Substitutions in a minibinder against a Clostridium acetyltransferase

Target acetyltransferase sequence: MKIIEFNEEENSKNLNRILLGHLAERTHLKTRNESSISLAAFEEDNYIGGITAQKVFETCFVDLLAVEKKYQELGVGRKLILELENEVKRHGCKKIFLTTQDYQARRFYEKMGYSVVFELNDIPFKGTTRIFLIKGV

Starting 70-residue minibinder: MSEKEEQLEAMAQVMLHIMQNGDLGGENASIFAALKGKLAEASIEELRKLAEKSPPEARAILEKMIELKS

Here is the predicted structure of the unmutated complex.
Amino acid sequence: MKIIEFNEEENSKNLNRILLGHLAERTHLKTRNESSISLAAFEEDNYIGGITAQKVFETCFVDLLAVEKKYQELGVGRKLILELENEVKRHGCKKIFLTTQDYQARRFYEKMGYSVVFELNDIPFKGTTRIFLIKGV
Amino acid sequence: MSEKEEQLEAMAQVMLHIMQNGDLGGENASIFAALKGKLAEASIEELRKLAEKSPPEARAILEKMIELKS
């Protein structure tokens, strides 16, 4: 497995494909956002997962994180987050934000040192909870 | 900084992130509105004190909220 910097537009396309089953939306956007971080994981030249984030001042917000189903439970997500954390430090960020609606993903992030800072109930729908987590770097 | 202040600061940071992404549709609109409502529950004095010690991404939102409440 190797994790490399990767073109943000292409990385987002692959992440959307994984998360939404080839329902990737391609808009007419320029990829000149220099505050973006975009990492992809490959196994023998096959894209197996990725992570994207945007830097806002000294804070990094993770937008997408996904790993192909057959490569899940092999530590790929953890490695992607660790490499993002290293990249964030190199960019002078001091904090990383994550959000999730999945309580199992919450526990995964907590084991990696993220802490819940707040939750929003009934977002987007009644009975759902969106959880926001942070980690200082 | 208190737990309440840490939460308010984080909410402001998330609001700025949503604004800068330019996508205020769907879930992001609901999140933004909910956070704006929670920040509006704080007093102008609480927001001002927090803004003075907050990083730029939080301060921008907190100062805007103070303006809107004035």

The site lay largely on the target's strands. Binder helix 1 crossed the target's F61, F97 and F118, helix 2 covered its L120, I123 and P124, and helix 4 met its loop residue F57. At the edges, binder E9 and E27 formed salt bridges with the target's K95 and R130.

All structures and binding outcomes here were computed, and none was measured. Each candidate was built from and compared with the parent, meaning the best design up to that point.

The predicted verdict on V14G/E27I was sharply reduced binding. The candidate had no reliable pose. In the parent, V14 on helix 1 sat against the target's F97, F118 and F132, while E27 on helix 2 touched its P124 and paired with its R130. Glycine would leave a cavity among the rings and destabilize the helix, and isoleucine cannot form a salt bridge, so either substitution could have been responsible.

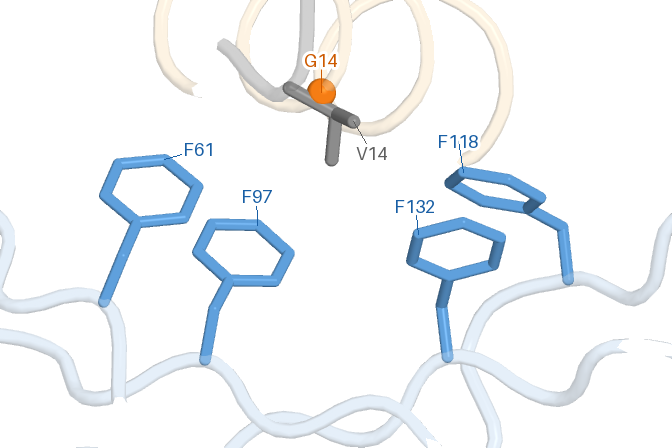
V14G near the target's F61, F97, F118 and F132, with the variant laid onto the parent's pose, the old side chain gray, the new residue orange and the target's residues blue. Throughout, dashed lines are the polar contacts of just the one model drawn; the text goes by what most predictions agree on, which may be fewer bonds.

E6V/H17V against the parent was a tie in predicted binding. Both positions lay on helix 1, where residue 6 only grazed the target's V117 before and after. H17 had touched the target's Q54 and F61 and hydrogen-bonded to its D63, whereas valine rested on its V56 and F61. Nonpolar contact may have offset the lost bond. The parent was kept.

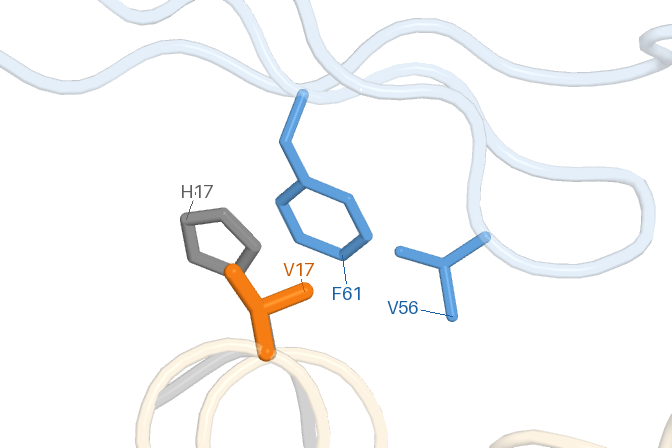
H17V with the target's V56 and F61, the old binder laid onto the new pose.

N21T/S30Q, compared with the parent, was predicted to enhance affinity. On helix 2, S30 had touched the target's I123, and the longer glutamine also reached its P124 and hydrogen-bonded to that residue's backbone. On helix 1, N21 had only brushed the target, and threonine made no lasting contact. The added reach at position 30 was the likelier cause, though it was not tested alone. This candidate became the parent.

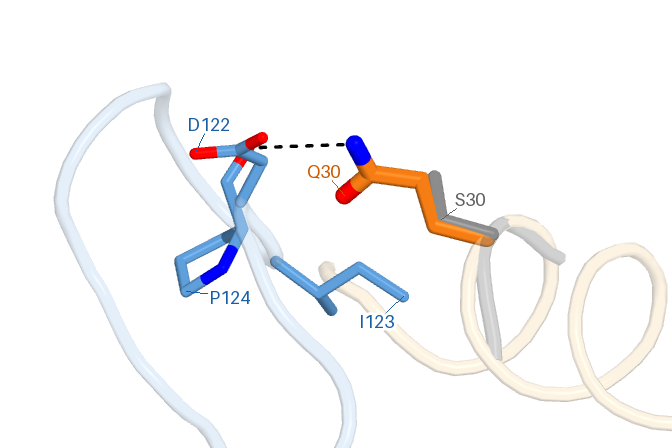
S30Q with the target's D122, I123 and P124, the old binder laid onto the new pose.

In the prediction, Q13H/L35Q seemed to bind far less strongly than the parent. No dependable pose emerged. Q13 on helix 1 had lain against the target's F97, and L35 on helix 2 against its F118 and L120. A polar amide would suit that greasy patch poorly, and a rigid histidine ring might not fit where glutamine did, but the two effects could not be separated.

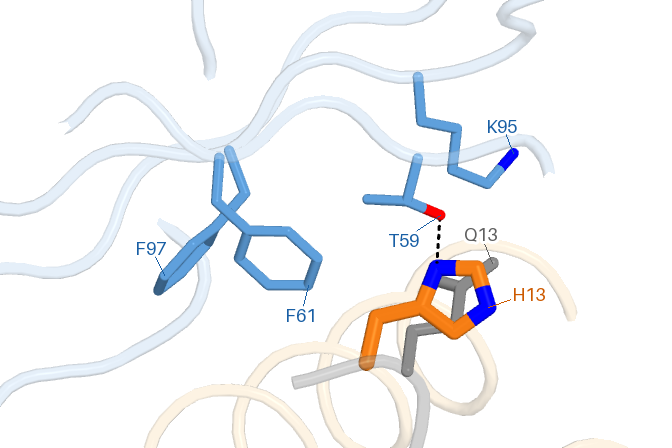
Q13H with the target's T59, F61, K95 and F97.

The computed verdict on Q20V/P55S was improved binding. Q20 on helix 1 had merely skimmed the target's L29, R32, E34 and V56, while valine settled against its L20, E34 and V56. A compact nonpolar side chain plausibly filled this spot better than a flexible amide. Binder position 55, in a loop, made no consistent contact either way, although serine may have acted through the backbone. Both substitutions were carried forward.

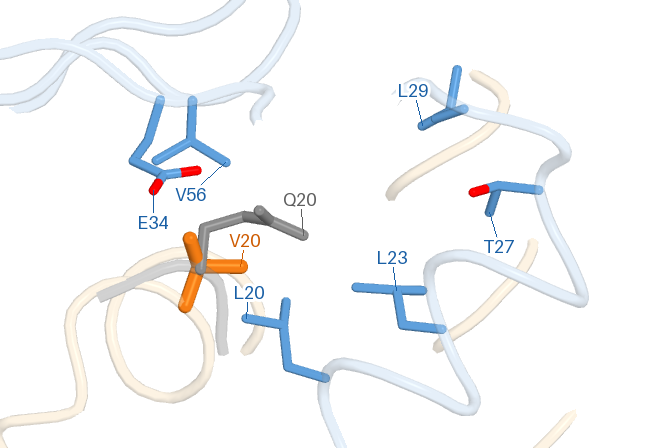
Q20V with the target's L20, L23, T27, L29, E34 and V56.

Q13E/I61V and the parent came out level in predicted binding. Binder Q13 had touched the target's T59 and F97 and hydrogen-bonded to its K95. Glutamate, of nearly the same shape, kept the F97 contact and turned the bond into a salt bridge. On helix 4, position 61 went from no stable contact to grazing the target's L23. Neither was adopted.

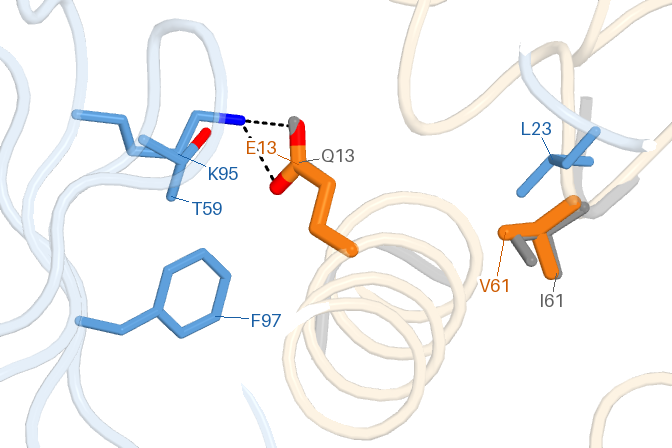
Q13E and I61V with the target's L23, T59, K95 and F97.

Relative to the parent, E57S/A60I was predicted to raise affinity. On helix 4, E57 had touched the target's F57 but placed a negative charge near its E58. Serine kept the ring contact and hydrogen-bonded to that glutamate. Binder A60 had hardly reached the target, whereas isoleucine leaned on its F57, and binder Q13 also gained a bond to its E58. Relieved repulsion and added nonpolar contact probably both helped, and this became the new parent.

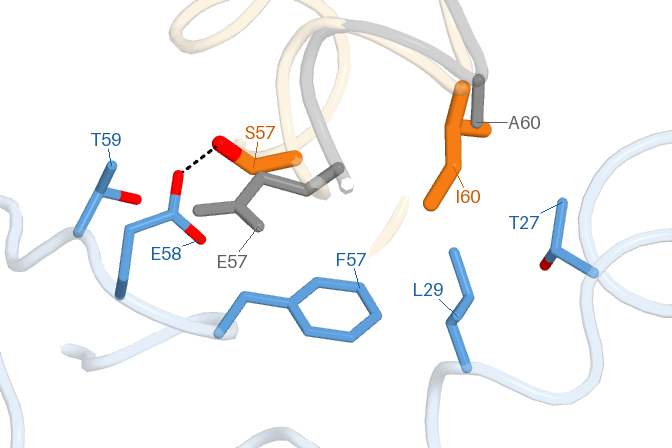
E57S and A60I with the target's T27, L29, F57, E58 and T59, the old binder laid onto the new pose.

M11Q/L24A appeared in the model to bind about as strongly as the parent. Glutamine at position 11 of helix 1 touched the target's F118 as methionine had. In the binder's following loop, alanine retained leucine's contacts with the target's N16 and L20. Neither position seemed to need a large hydrophobic group, and the parent stayed.

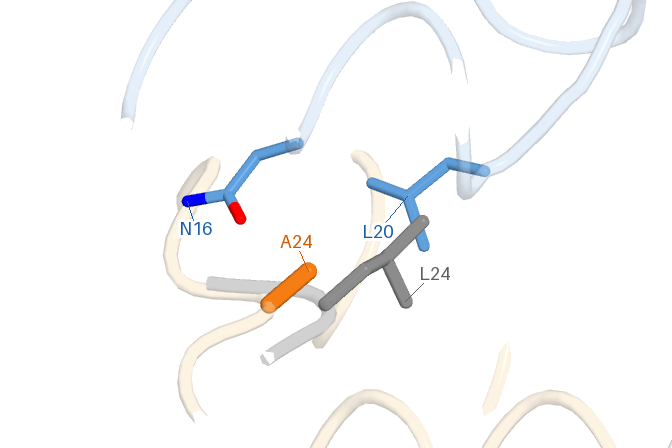
L24A with the target's N16 and L20.

For M19F/T21V, the prediction was unchanged binding. On helix 1, phenylalanine exchanged methionine's contact with the target's L23 for one with its L20, which binder L24 no longer touched. Valine met the target's E34 and Q54 just as the similarly shaped threonine had. Contacts were mostly redistributed, and the pair was not kept.

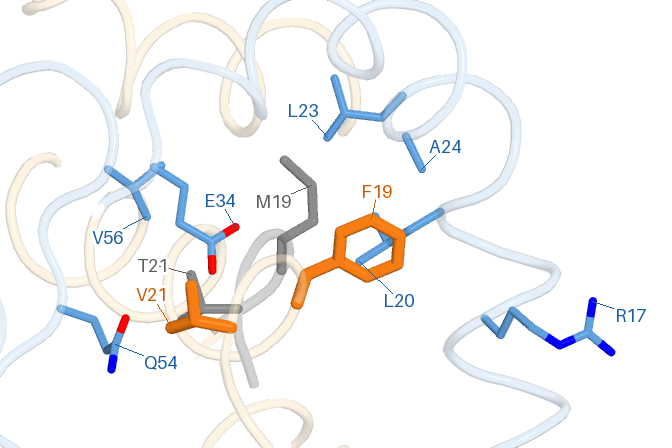
M19F and T21V with the target's R17, L20, L23, A24, E34, Q54 and V56.

Between I31L/A34L and the parent, the predicted advantage went to the parent. On helix 2, I31 had spanned the target's L120 and F132, but leucine held only F132. The larger residue at binder position 34 added the target's I123 to its L120 contact, while binder V14 lost the target's F118. Altered branching or extra bulk may have shifted how the helices sat.

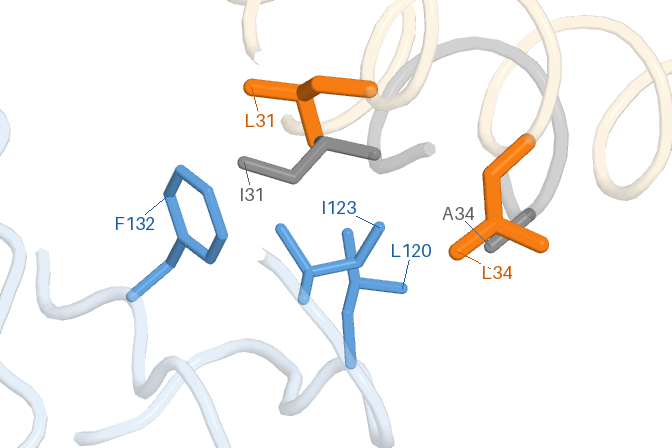
I31L and A34L with the target's L120, I123 and F132.

Q13S/S57R was predicted to weaken affinity greatly relative to the parent. Serine at position 13 still touched the target's F97 but lacked glutamine's bonds to its E58 and K95. Arginine on helix 4 left the target's F57 and E58 and bonded to its T59, forming no salt bridge despite its charge. Binder S55 also lost a bond to the target's E58, so the collapse of that polar network was a likely cause.

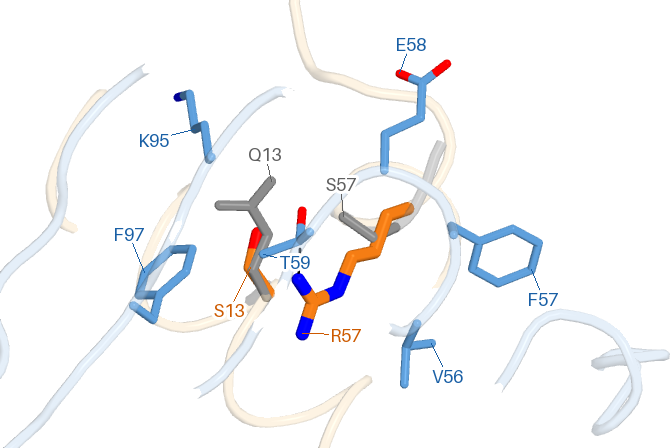
S57R and Q13S with the target's V56, F57, E58, T59, K95 and F97.

By computation, L24T/K38L seemed to bind about as well as the parent. Threonine in the binder's loop only brushed the target's N16, giving up leucine's contact with its L20. On helix 2, K38 had rested on the target's L120, which the shorter leucine scarcely reached. Both contacts appeared peripheral, and the parent was retained.

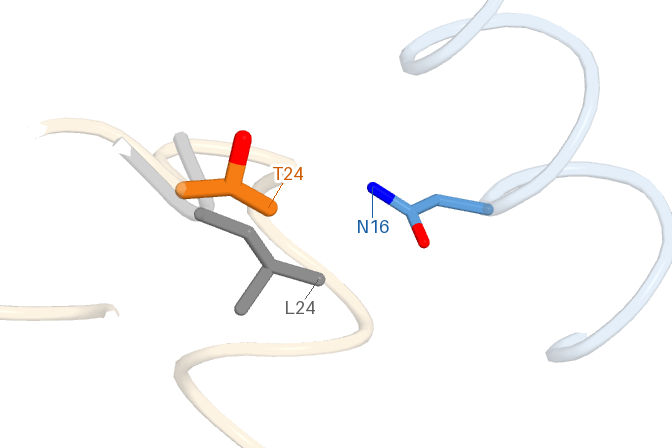
L24T with the target's N16, the old binder laid onto the new pose.

The predicted verdict on I31E/I60L was reduced binding. Glutamate on helix 2 gained a salt bridge to the target's R130 but lost isoleucine's contact with its F132, and binder Q30 let go of the target's P124. On helix 4, leucine met the target's T27 and L29 instead of its F57. The new charge pair apparently did not repay these losses, though the cost could not be assigned to either substitution.

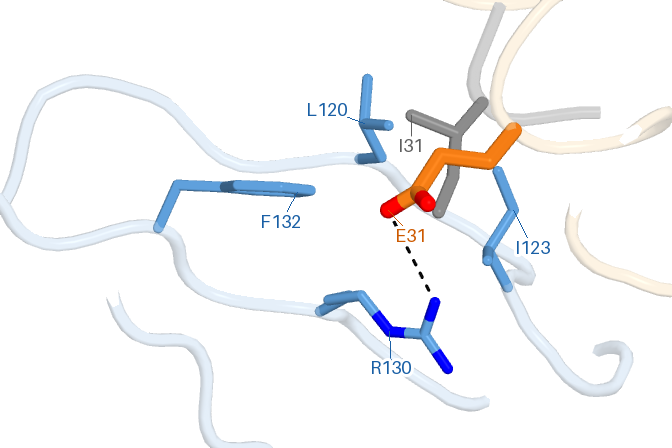
I31E with the target's L120, I123, R130 and F132.

S57V/K64R against the parent gave the parent the predicted advantage. Valine on helix 4 kept the contact with the target's F57 but had no hydroxyl to offer its E58, and binder Q13 lost its hydrogen bonds too. Binder K64 had touched the target's L23, close to its like-charged R26, whereas arginine made no persistent contact. The missing hydroxyl was a plausible cause, as was the lost packing at position 64.

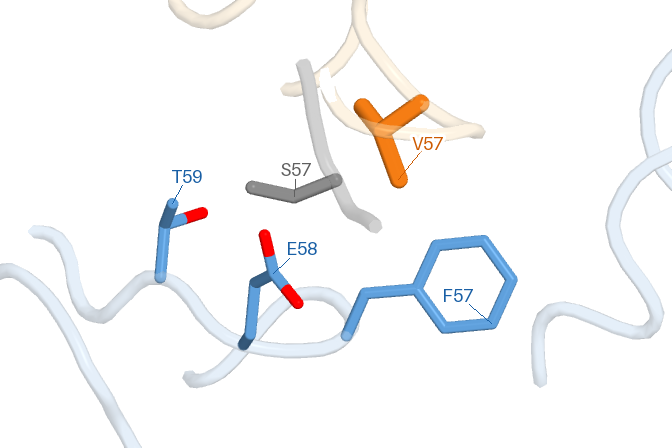
S57V with the target's F57, E58 and T59.

Q13K/L24E, compared with the parent, was expected to lower affinity. Lysine at position 13 formed a salt bridge with the target's E58 but gave up the bond to its K95, which also lost its pairing with binder E9. Glutamate in the binder's loop touched the target's R17 instead of its N16 and L20. A positive charge beside the target's lysine may have been unwelcome, although the loop substitution could also have contributed.

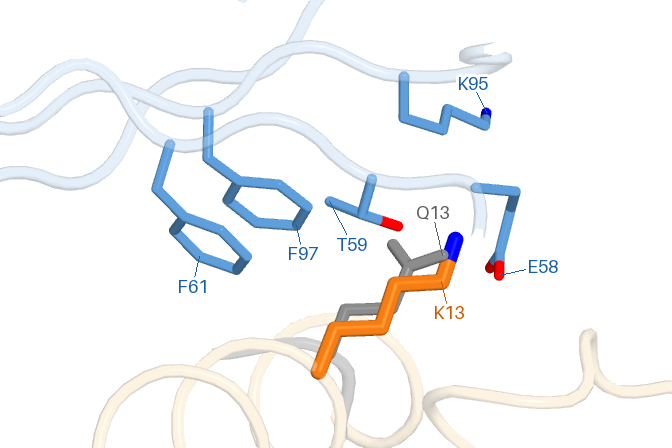
Q13K with the target's E58, T59, F61, K95 and F97.

L24A/I31V seemed, as modelled, to bind about as strongly as the parent. Alanine in the binder's loop now only skimmed the target's L20. Valine on helix 2 kept isoleucine's contacts with the target's L120 and F132, which leucine and glutamate had not, suggesting that a nonpolar, beta-branched shape suited the position. The parent remained in place.

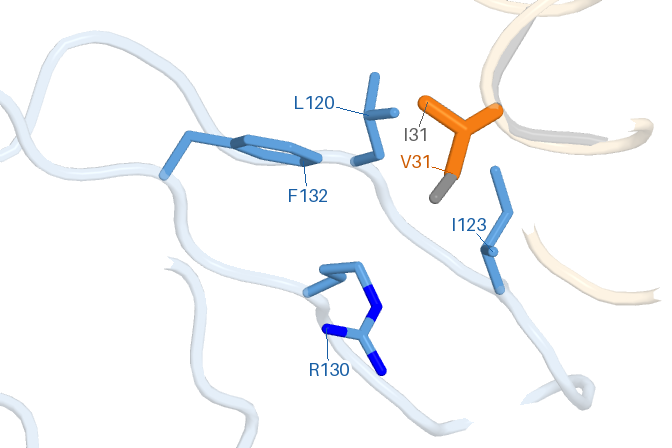
I31V with the target's L120, I123, R130 and F132.

The computed verdict on Q13V/H17T was weaker binding. On helix 1, valine preserved glutamine's contacts with the target's T59 and F97 but could not hydrogen-bond to its E58 or K95. Threonine touched the target's F61 as histidine had. Since an earlier candidate had tolerated valine at position 17, the loss of the glutamine was the likelier explanation.

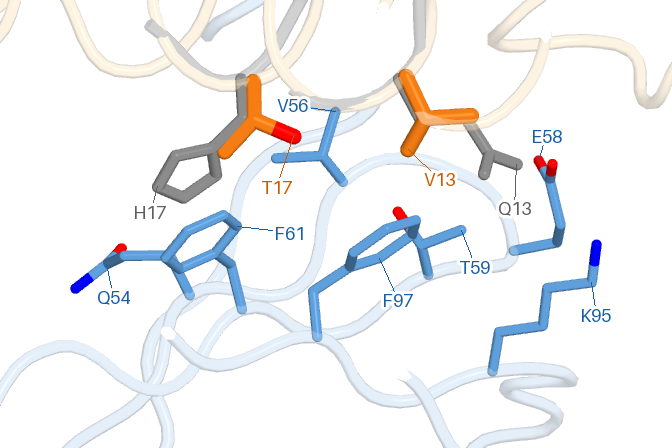
H17T and Q13V with the target's Q54, V56, E58, T59, F61, K95 and F97.

The best design overall carried Q20V/N21T/S30Q/P55S/E57S/A60I. It had a confidently modelled interface and was predicted to bind far better than the starting minibinder.

Final sequence: MSEKEEQLEAMAQVMLHIMVTGDLGGENAQIFAALKGKLAEASIEELRKLAEKSSPSARIILEKMIELKS

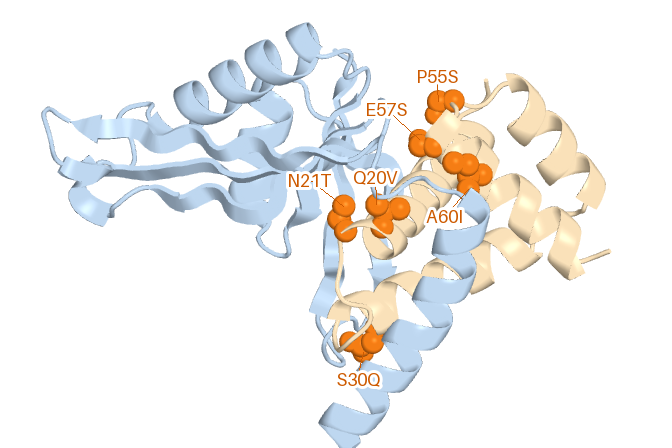
The final complex, with the target pale blue, the binder pale orange and the side chains that differ from the start as orange spheres.

The predictions favored a nonpolar center, with binder V14, L35 and isoleucine or valine at 31 covering the target's F97, F118, L120 and F132. Around it, they favored a compact hydrophobe at binder position 20 against the target's V56, and isoleucine at 60 against its F57. At the edges, the preferred designs paired binder E9 and E27 with the target's K95 and R130, and binder Q30 with its P124 backbone. Serines at binder positions 55 and 57 bonded to the target's E58, while Q13 bridged its E58 and K95. Only glutamate replaced that glutamine without predicted loss, and on an earlier parent.

Binder positions 6, 11, 17, 19, 21, 24, 38 and 61 tolerated some change. Because substitutions came in pairs, the cautions are inferences, but the predictions disfavored hollowing out the center or making it polar, and enlarging binder A34. They also argued against shortening binder Q13 or making it positive, and against an acidic, bulky or nonpolar residue at binder position 57, beside the target's E58.